Researcher: The target is a DUF4476 domain-containing protein from Rotaria: MNSSMFDYLVRTVKKNNCPIYQMETIQVAIGAAGQVSGSQVAQLLKSVSTDDDKLELAKMAYGYAVDPASYATIVGETFSSSYTKAVLNAYIQRHW

The starting antibody Fv, with heavy (HC) and light (LC) chains each numbered sequentially, is: VH: QVQLVESGGGVVQPGGSLRLSCAASGFTFSSSAMHWVRQVPGKGLEWVAIIWEDESQKYYADSVQGRFTISRDNSKKTLFLRMNSLRAEDTAVYYCAKNINGNRAIEYWGQGTLVTVSS VL: DIQMTQSPSTLSASVGDRVTITCRASQGVKLFLAWYQQKPGKAPKLLIYKASTLQSGVPSRFSGSGSGTEFTLTITSLQPEDFATYYCQQDSKGYTFGQGTKVEIK

Folding the sequences together gives this model.
Amino acid sequence: MNSSMFDYLVRTVKKNNCPIYQMETIQVAIGAAGQVSGSQVAQLLKSVSTDDDKLELAKMAYGYAVDPASYATIVGETFSSSYTKAVLNAYIQRHW
Amino acid sequence: QVQLVESGGGVVQPGGSLRLSCAASGFTFSSSAMHWVRQVPGKGLEWVAIIWEDESQKYYADSVQGRFTISRDNSKKTLFLRMNSLRAEDTAVYYCAKNINGNRAIEYWGQGTLVTVSS
Amino acid sequence: DIQMTQSPSTLSASVGDRVTITCRASQGVKLFLAWYQQKPGKAPKLLIYKASTLQSGVPSRFSGSGSGTEFTLTITSLQPEDFATYYCQQDSKGYTFGQGTKVEIK
């Protein structure tokens, strides 16, 4: 995702803490950009409150990741639980 | 500028082993994922293997899984392919290739080294 | 594995022609598609990545379009140096090449 689009998205997601709004806005923006980095996903997930919502976004965004090798490590640092991190790792192994 | 020079190709008998090398220059080697791609003379391209920047993540085509090992030495800017249990269908030109930094696409290719598996 | 099917396999054209090559994926690959040019005895050269992004140094007569499962490479006004074999490749899930399209002089 280019830096201008990304900066706008980060600000937009921070302004509204509604989970449904955040989830839809992030998913639409990633799909429109067509590509995203693990660090961009991690920064977006900092505005998302629950590991369940973070995990849903992380799984969707992985299909657009340009850095699949480091993705789980970078994105996994945003989770509160090591369980959620393990679930993401298992998902990536099945969808590589 | 960017240069990838493969070496170590040659003639080997079925069941034999061979080690290919690729010397890299003109870019930050440790920042790029590296690939091996092969091509049977007069035929299409077949992806063989990838190794990511940190050396810990390696993936292989099903046709070579368990027989080939990709590795890299970032300090020497060198990519390797160790090929064991070689078969006639492994006969090909083997290309070393690098990704675009921050992207999955392959950007630059070497000129290749020929491996011939023949009795 | 995601299989990539190119059409046509061979195409005859004259200098100045508009050439279109198609690539179809067996599963959706989003925008993770690249196009390569290869001349006999030479390594492949990247033309387009992310379906439509032109690689630096590639002439603007080359363009790419498509998303998901259907992709097109277009050469507007074919030049003598464009007679080559063209490959598509997906990089969404692993790496898979199409079988190639040979563009020959008519």

Modeller: All structures and binding outcomes here are computed predictions, not measurements.

Researcher: How does HC G102D stack up against the starting design?

Modeller: Ahead in predicted binding, so it becomes the working design. With Gly102 in CDR-H3, the antibody has no reliable placement. With Asp102 it has one, though the aspartate only grazes target Val66, Asp67 and Ser70. It may help by restricting a flexible loop.

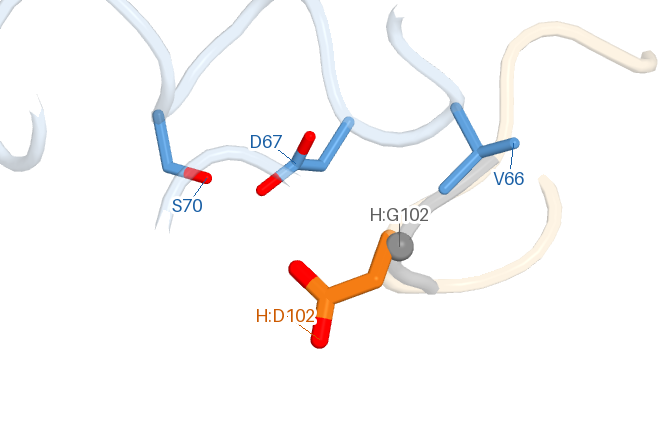
HC G102D near target Val66, Asp67 and Ser70, with the old binder overlaid on the new pose (old side chain gray, new orange, target blue). The close-ups each come from a single predicted structure, whose polar contacts are dashed; only those that persist from model to model count as bonds in the text.

Researcher: Would you keep or drop HC N103Q with LC S92T and K93G?

Modeller: Drop it; predicted binding suffers. HC Asn103 makes a backbone-to-backbone hydrogen bond with target Val66. In CDR-L3, Ser92 brushes target Trp96, and Lys93 brushes target His95 and Trp96. The variant has no dependable pose, and no single substitution can be blamed.

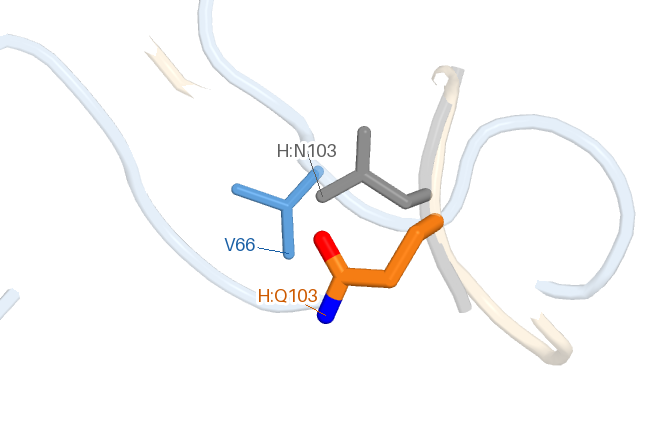
HC N103Q beside target Val66.

Researcher: What is your verdict on LC F32P, G94N and Y95R together?

Modeller: A large predicted hindrance. LC Phe32 rests against target Tyr64, Ala65 and Val66, while LC Gly94 bonds backbone to backbone with target Trp96 and LC Tyr95 lies against it. The variant cannot be placed reliably, plausibly because it gives up aromatic packing at both sites.

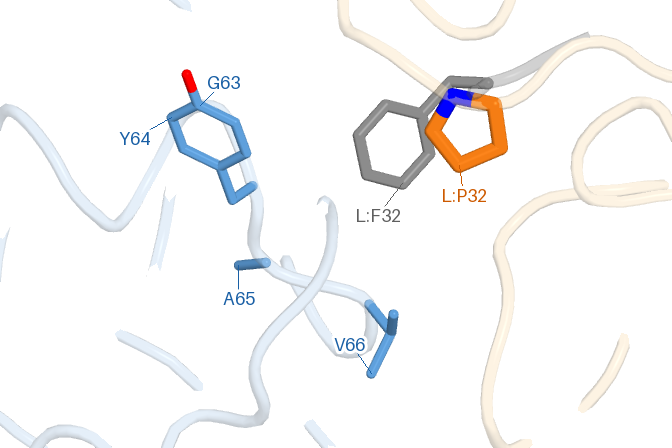
LC F32P overlaid on the earlier pose, with target Gly63, Tyr64, Ala65 and Val66.

Researcher: How would you classify LC S92T alone?

Modeller: Strongly affinity-reducing in the prediction. Ser92 only skims target Trp96, yet threonine leaves no trustworthy pose. So light a contact doesn't explain this; the branched side chain may disturb CDR-L3.

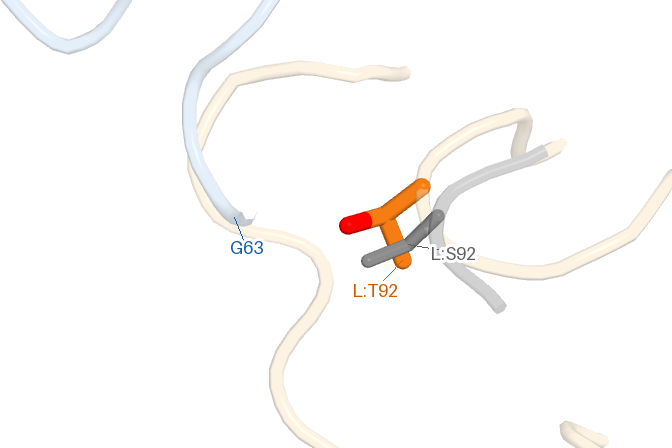
LC S92T with target Gly63.

Researcher: Is LC K50Q bad news for binding?

Modeller: No, predicted binding rises, and this becomes the working design. Lys50 in CDR-L2 sits against target Gln35, whereas Gln50 lightly meets Gln35 and Val66. LC Gly94 also loses its backbone bond to target Trp96, so contacts don't explain the gain. A neutral amide may suit this uncharged patch better.

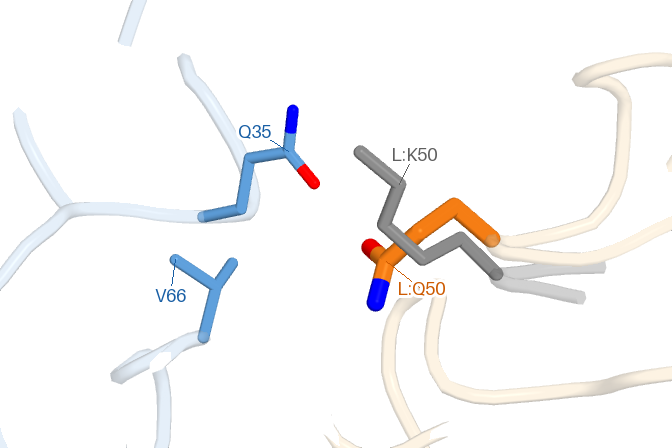
LC K50Q beside target Gln35 and Val66.

Researcher: Is HC Y59W with LC L31N and Y95F favourable or unfavourable?

Modeller: Very unfavourable, as modelled. HC Tyr59 lies against target Gln93 and Trp96, LC Leu31 against target Gly34, and LC Tyr95 against Trp96. No convincing pose remains. The bulkier ring, the newly polar side chain or the missing hydroxyl could each be responsible.

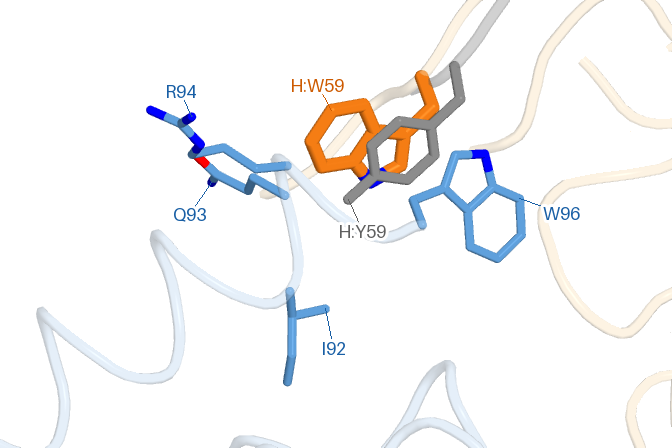
HC Y59W with target Ile92, Gln93, Arg94 and Trp96.

Researcher: How does LC G94A compare with the working design?

Modeller: Behind it in predicted binding. Alanine turns glycine's glancing contact with target Trp96 into real packing, but HC Trp52 loses contact with target Ile92. A local gain may come with a shift elsewhere.

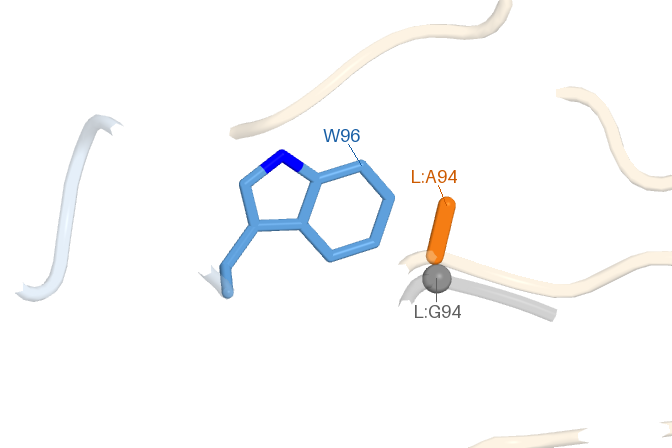
LC G94A beside target Trp96.

Researcher: Keep or drop LC K30N, L31P and Q50K?

Modeller: Drop them; predicted binding falls sharply, and the pose becomes uncertain. LC Lys30 hydrogen-bonds to the backbone of target Gly63 and lies along Gly63 and Tyr64, which asparagine may be too short to do. Proline could also distort CDR-L1 where Leu31 meets target Gly34, and Q50K undoes the earlier gain beside target Gln35.

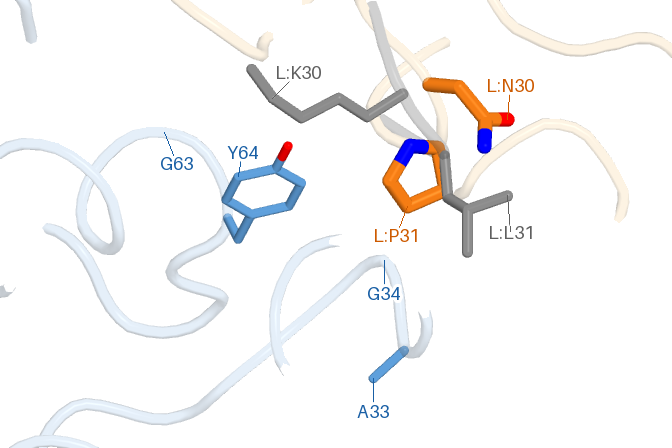
LC K30N and L31P with target Ala33, Gly34, Gly63 and Tyr64.

Researcher: Is HC R104F a help, a hindrance or neither?

Modeller: A major hindrance in the prediction. Arg104 in CDR-H3 hydrogen-bonds to the backbone of target Tyr62 and Ala65, pairs its own backbone with Val66 and leans on Pro68. Phenylalanine's ring cannot donate such hydrogen bonds, which probably explains why no reliable pose survives.

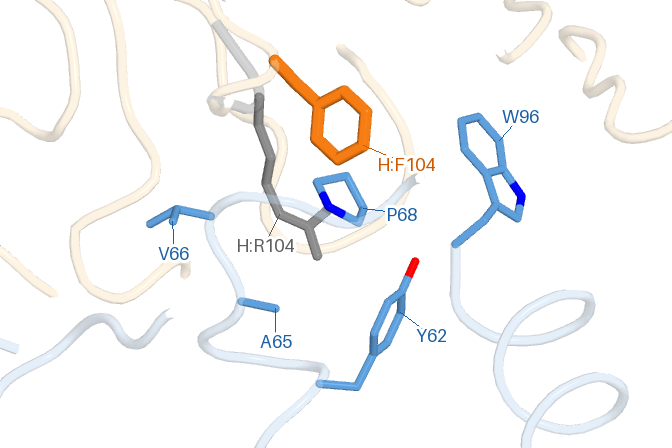
HC R104F overlaid on the earlier pose, with target Tyr62, Ala65, Val66, Pro68 and Trp96.

Researcher: Classify HC E53F and R104N with LC K30A.

Modeller: Predicted to be strongly affinity-reducing, without a credible pose. HC Glu53 only brushes target Ala69, so the likelier cause is shortening HC Arg104 and LC Lys30, which both reach the target's backbone. The effects can't be separated here.

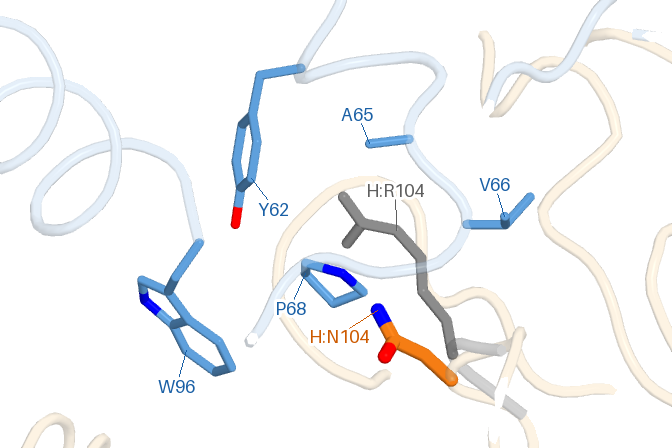
HC R104N overlaid on the earlier pose, with target Tyr62, Ala65, Val66, Pro68 and Trp96.

Researcher: Is HC R104K bad news?

Modeller: Yes, predicted binding suffers badly, and the placement becomes unreliable. Lysine retains the charge, so charge alone seems insufficient. Arginine's broad, flat guanidinium group is probably needed to bridge the backbone of target Tyr62 and Ala65.

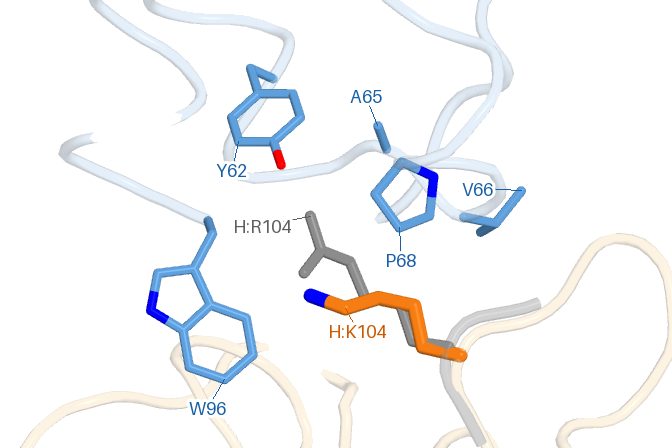
HC R104K with target Tyr62, Ala65, Val66, Pro68 and Trp96.

Researcher: Favourable or unfavourable: HC N103W?

Modeller: Unfavourable, by prediction. Tryptophan settles against target Val66, but the backbone hydrogen bond that Asn103 makes there disappears. Added bulk appears a poor trade for that pairing.

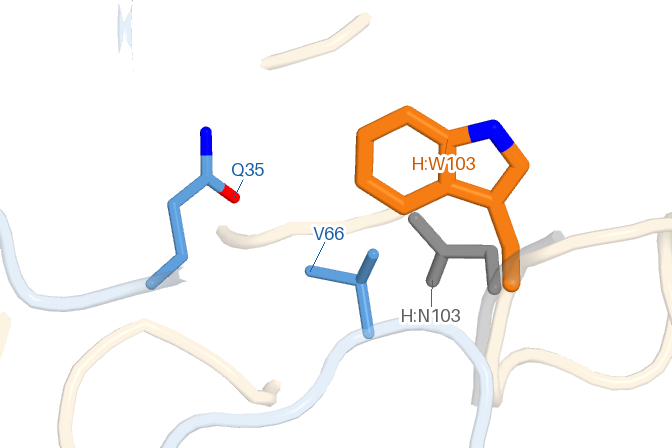
HC N103W beside target Gln35 and Val66.

Researcher: How does LC G94R stack up?

Modeller: Roughly level in predicted binding, so the working design retains Gly94. Arginine presses against target Trp96, which glycine only skims, to no net benefit. Since this long side chain is tolerated, simple crowding is unlikely to explain alanine's result.

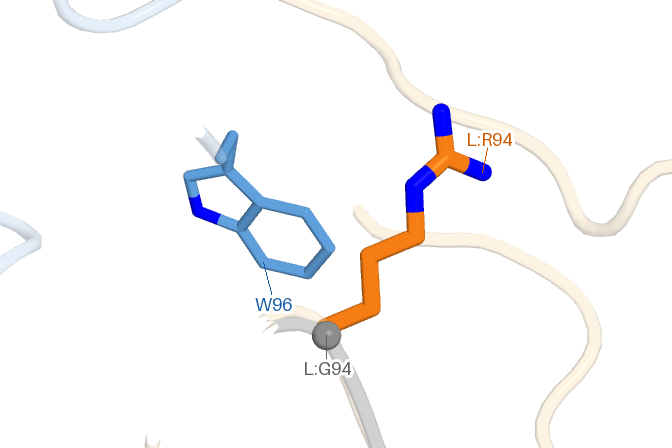
LC G94R beside target Trp96.

Researcher: Would you keep LC K30R?

Modeller: Drop it; predicted binding weakens. Arginine preserves lysine's contacts with target Gly63 and Tyr64 and adds a hydrogen bond to Tyr64, while LC Gly94 regains its backbone bond to target Trp96. The contacts don't account for the decline.

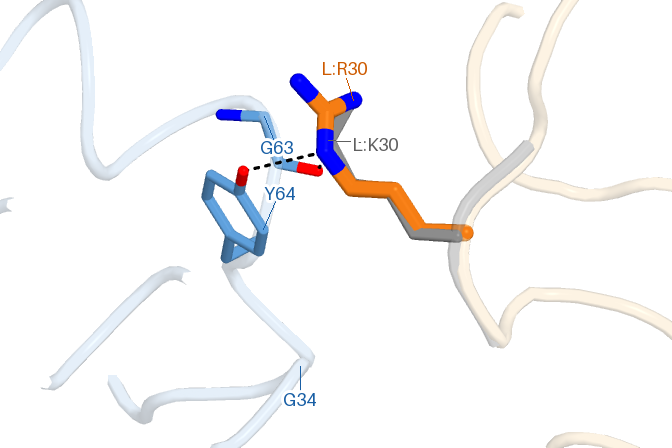
LC K30R with target Gly34, Gly63 and Tyr64.

Researcher: Your verdict on HC E53Q, N101D and N103G?

Modeller: A predicted help, and all three enter the working design. Gln53 in CDR-H2 grazes target Ser70 as well as Ala69, which Glu53 already brushes. Position 101 has no lasting target contact either way. Gly103 maintains the backbone bond to target Val66, suggesting that asparagine's side chain is dispensable. None can be credited individually.

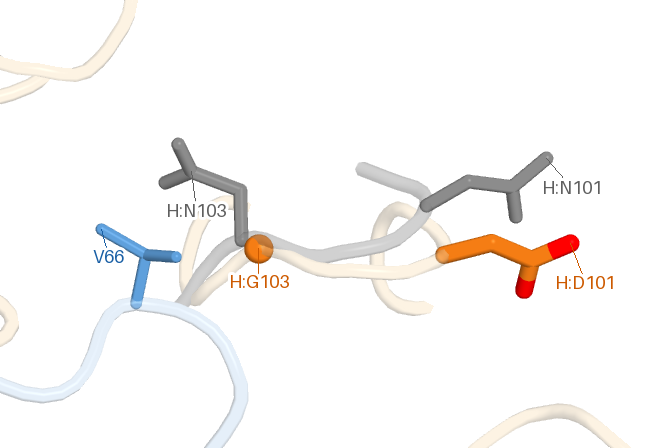
HC N103G and N101D with target Val66.

Researcher: How do you classify HC W52Y and I100K with LC D91S?

Modeller: Strongly affinity-enhancing in the prediction, so this is the new working design. The smaller Tyr52 retains tryptophan's packing with target Pro68 and Ala69 but gives up Ile92 and Trp96. HC position 100 and LC position 91 make no steady target contact before or after.

Elsewhere, HC Gln53 gains a hydrogen bond to target Ser70, HC Tyr59 gains packing with target Gln93, and HC Arg104 with target Val66. HC Ile50, LC Leu31 and LC Phe32 lose contact with target Trp96, Gln35 and Ala65, respectively. The loops may be settling into a better fit, though which substitution drives that is unresolved.

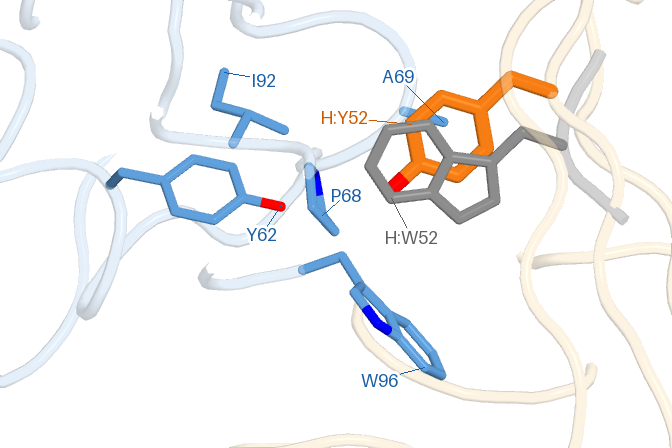
HC W52Y with target Tyr62, Pro68, Ala69, Ile92 and Trp96.

Researcher: Are HC D102G and G103S with LC K30R bad news?

Modeller: Yes, predicted binding drops steeply. Locally, little changes: HC position 102 still grazes target Val66, now also Asp67; HC Ser103 keeps the backbone bond; and LC Arg30 keeps lysine's contacts. LC Phe32 regains target Ala65, but the Gln53 bond to target Ser70 and the Arg104 packing with Val66 vanish. Earlier single substitutions cast suspicion on both Gly102 and Arg30.

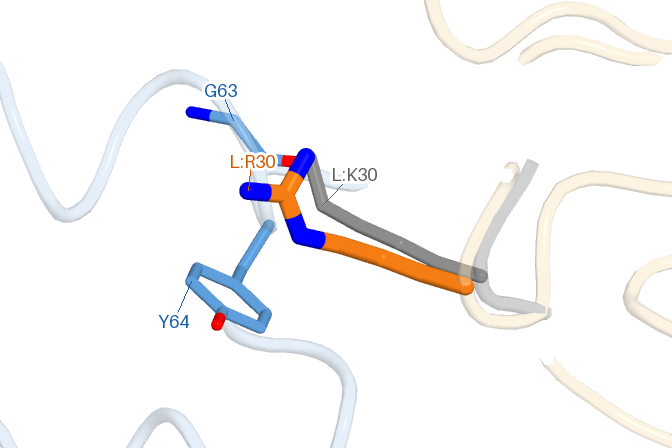
LC K30R beside target Gly63 and Tyr64.

Researcher: Which design is best overall?

Modeller: The one carrying HC W52Y, E53Q, I100K, N101D, G102D and N103G with LC K50Q and D91S. It has a confident modelled interface and far better predicted binding than the start: VH: QVQLVESGGGVVQPGGSLRLSCAASGFTFSSSAMHWVRQVPGKGLEWVAIIYQDESQKYYADSVQGRFTISRDNSKKTLFLRMNSLRAEDTAVYYCAKNKDDGRAIEYWGQGTLVTVSS VL: DIQMTQSPSTLSASVGDRVTITCRASQGVKLFLAWYQQKPGKAPKLLIYQASTLQSGVPSRFSGSGSGTEFTLTITSLQPEDFATYYCQQSSKGYTFGQGTKVEIK

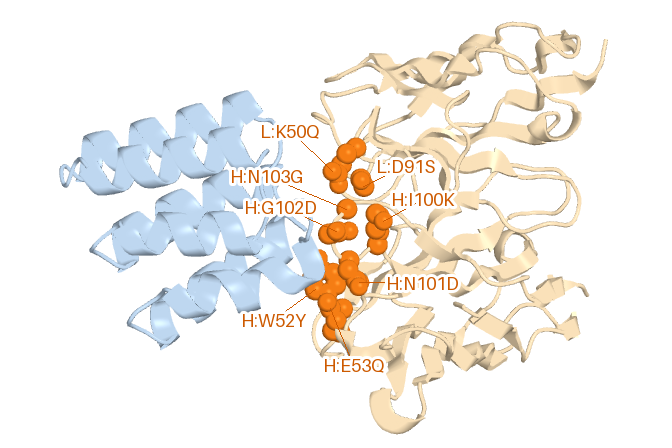
The final complex, target pale blue and binder pale orange, with side chains that differ from the start as orange spheres.

Researcher: What does this target want from a binder?

Modeller: The predictions favour hydrogen bonds to its exposed backbone from Tyr62 to Val66. These come from arginine at HC 104, lysine at LC 30 and the main chain at HC 103, where glycine suffices.

Around that centre, they favour aromatic packing: HC Tyr52 on target Pro68 and Ala69, LC Phe32 on target Tyr64, and HC Trp47, HC Tyr59 and LC Tyr95 around target Trp96. LC Leu31 covers target Gly34. Glutamines at HC 53 and LC 50 end up hydrogen-bonded to target Ser70 and Gln35, and aspartate is preferred to glycine at HC 102.

They disfavour replacing HC Arg104, even with lysine, and placing tryptophan at HC 103, arginine at LC 30, threonine at LC 92 or alanine at LC 94. Conservative substitutions can be costly here, and extra contacts alone do not mean better predicted binding.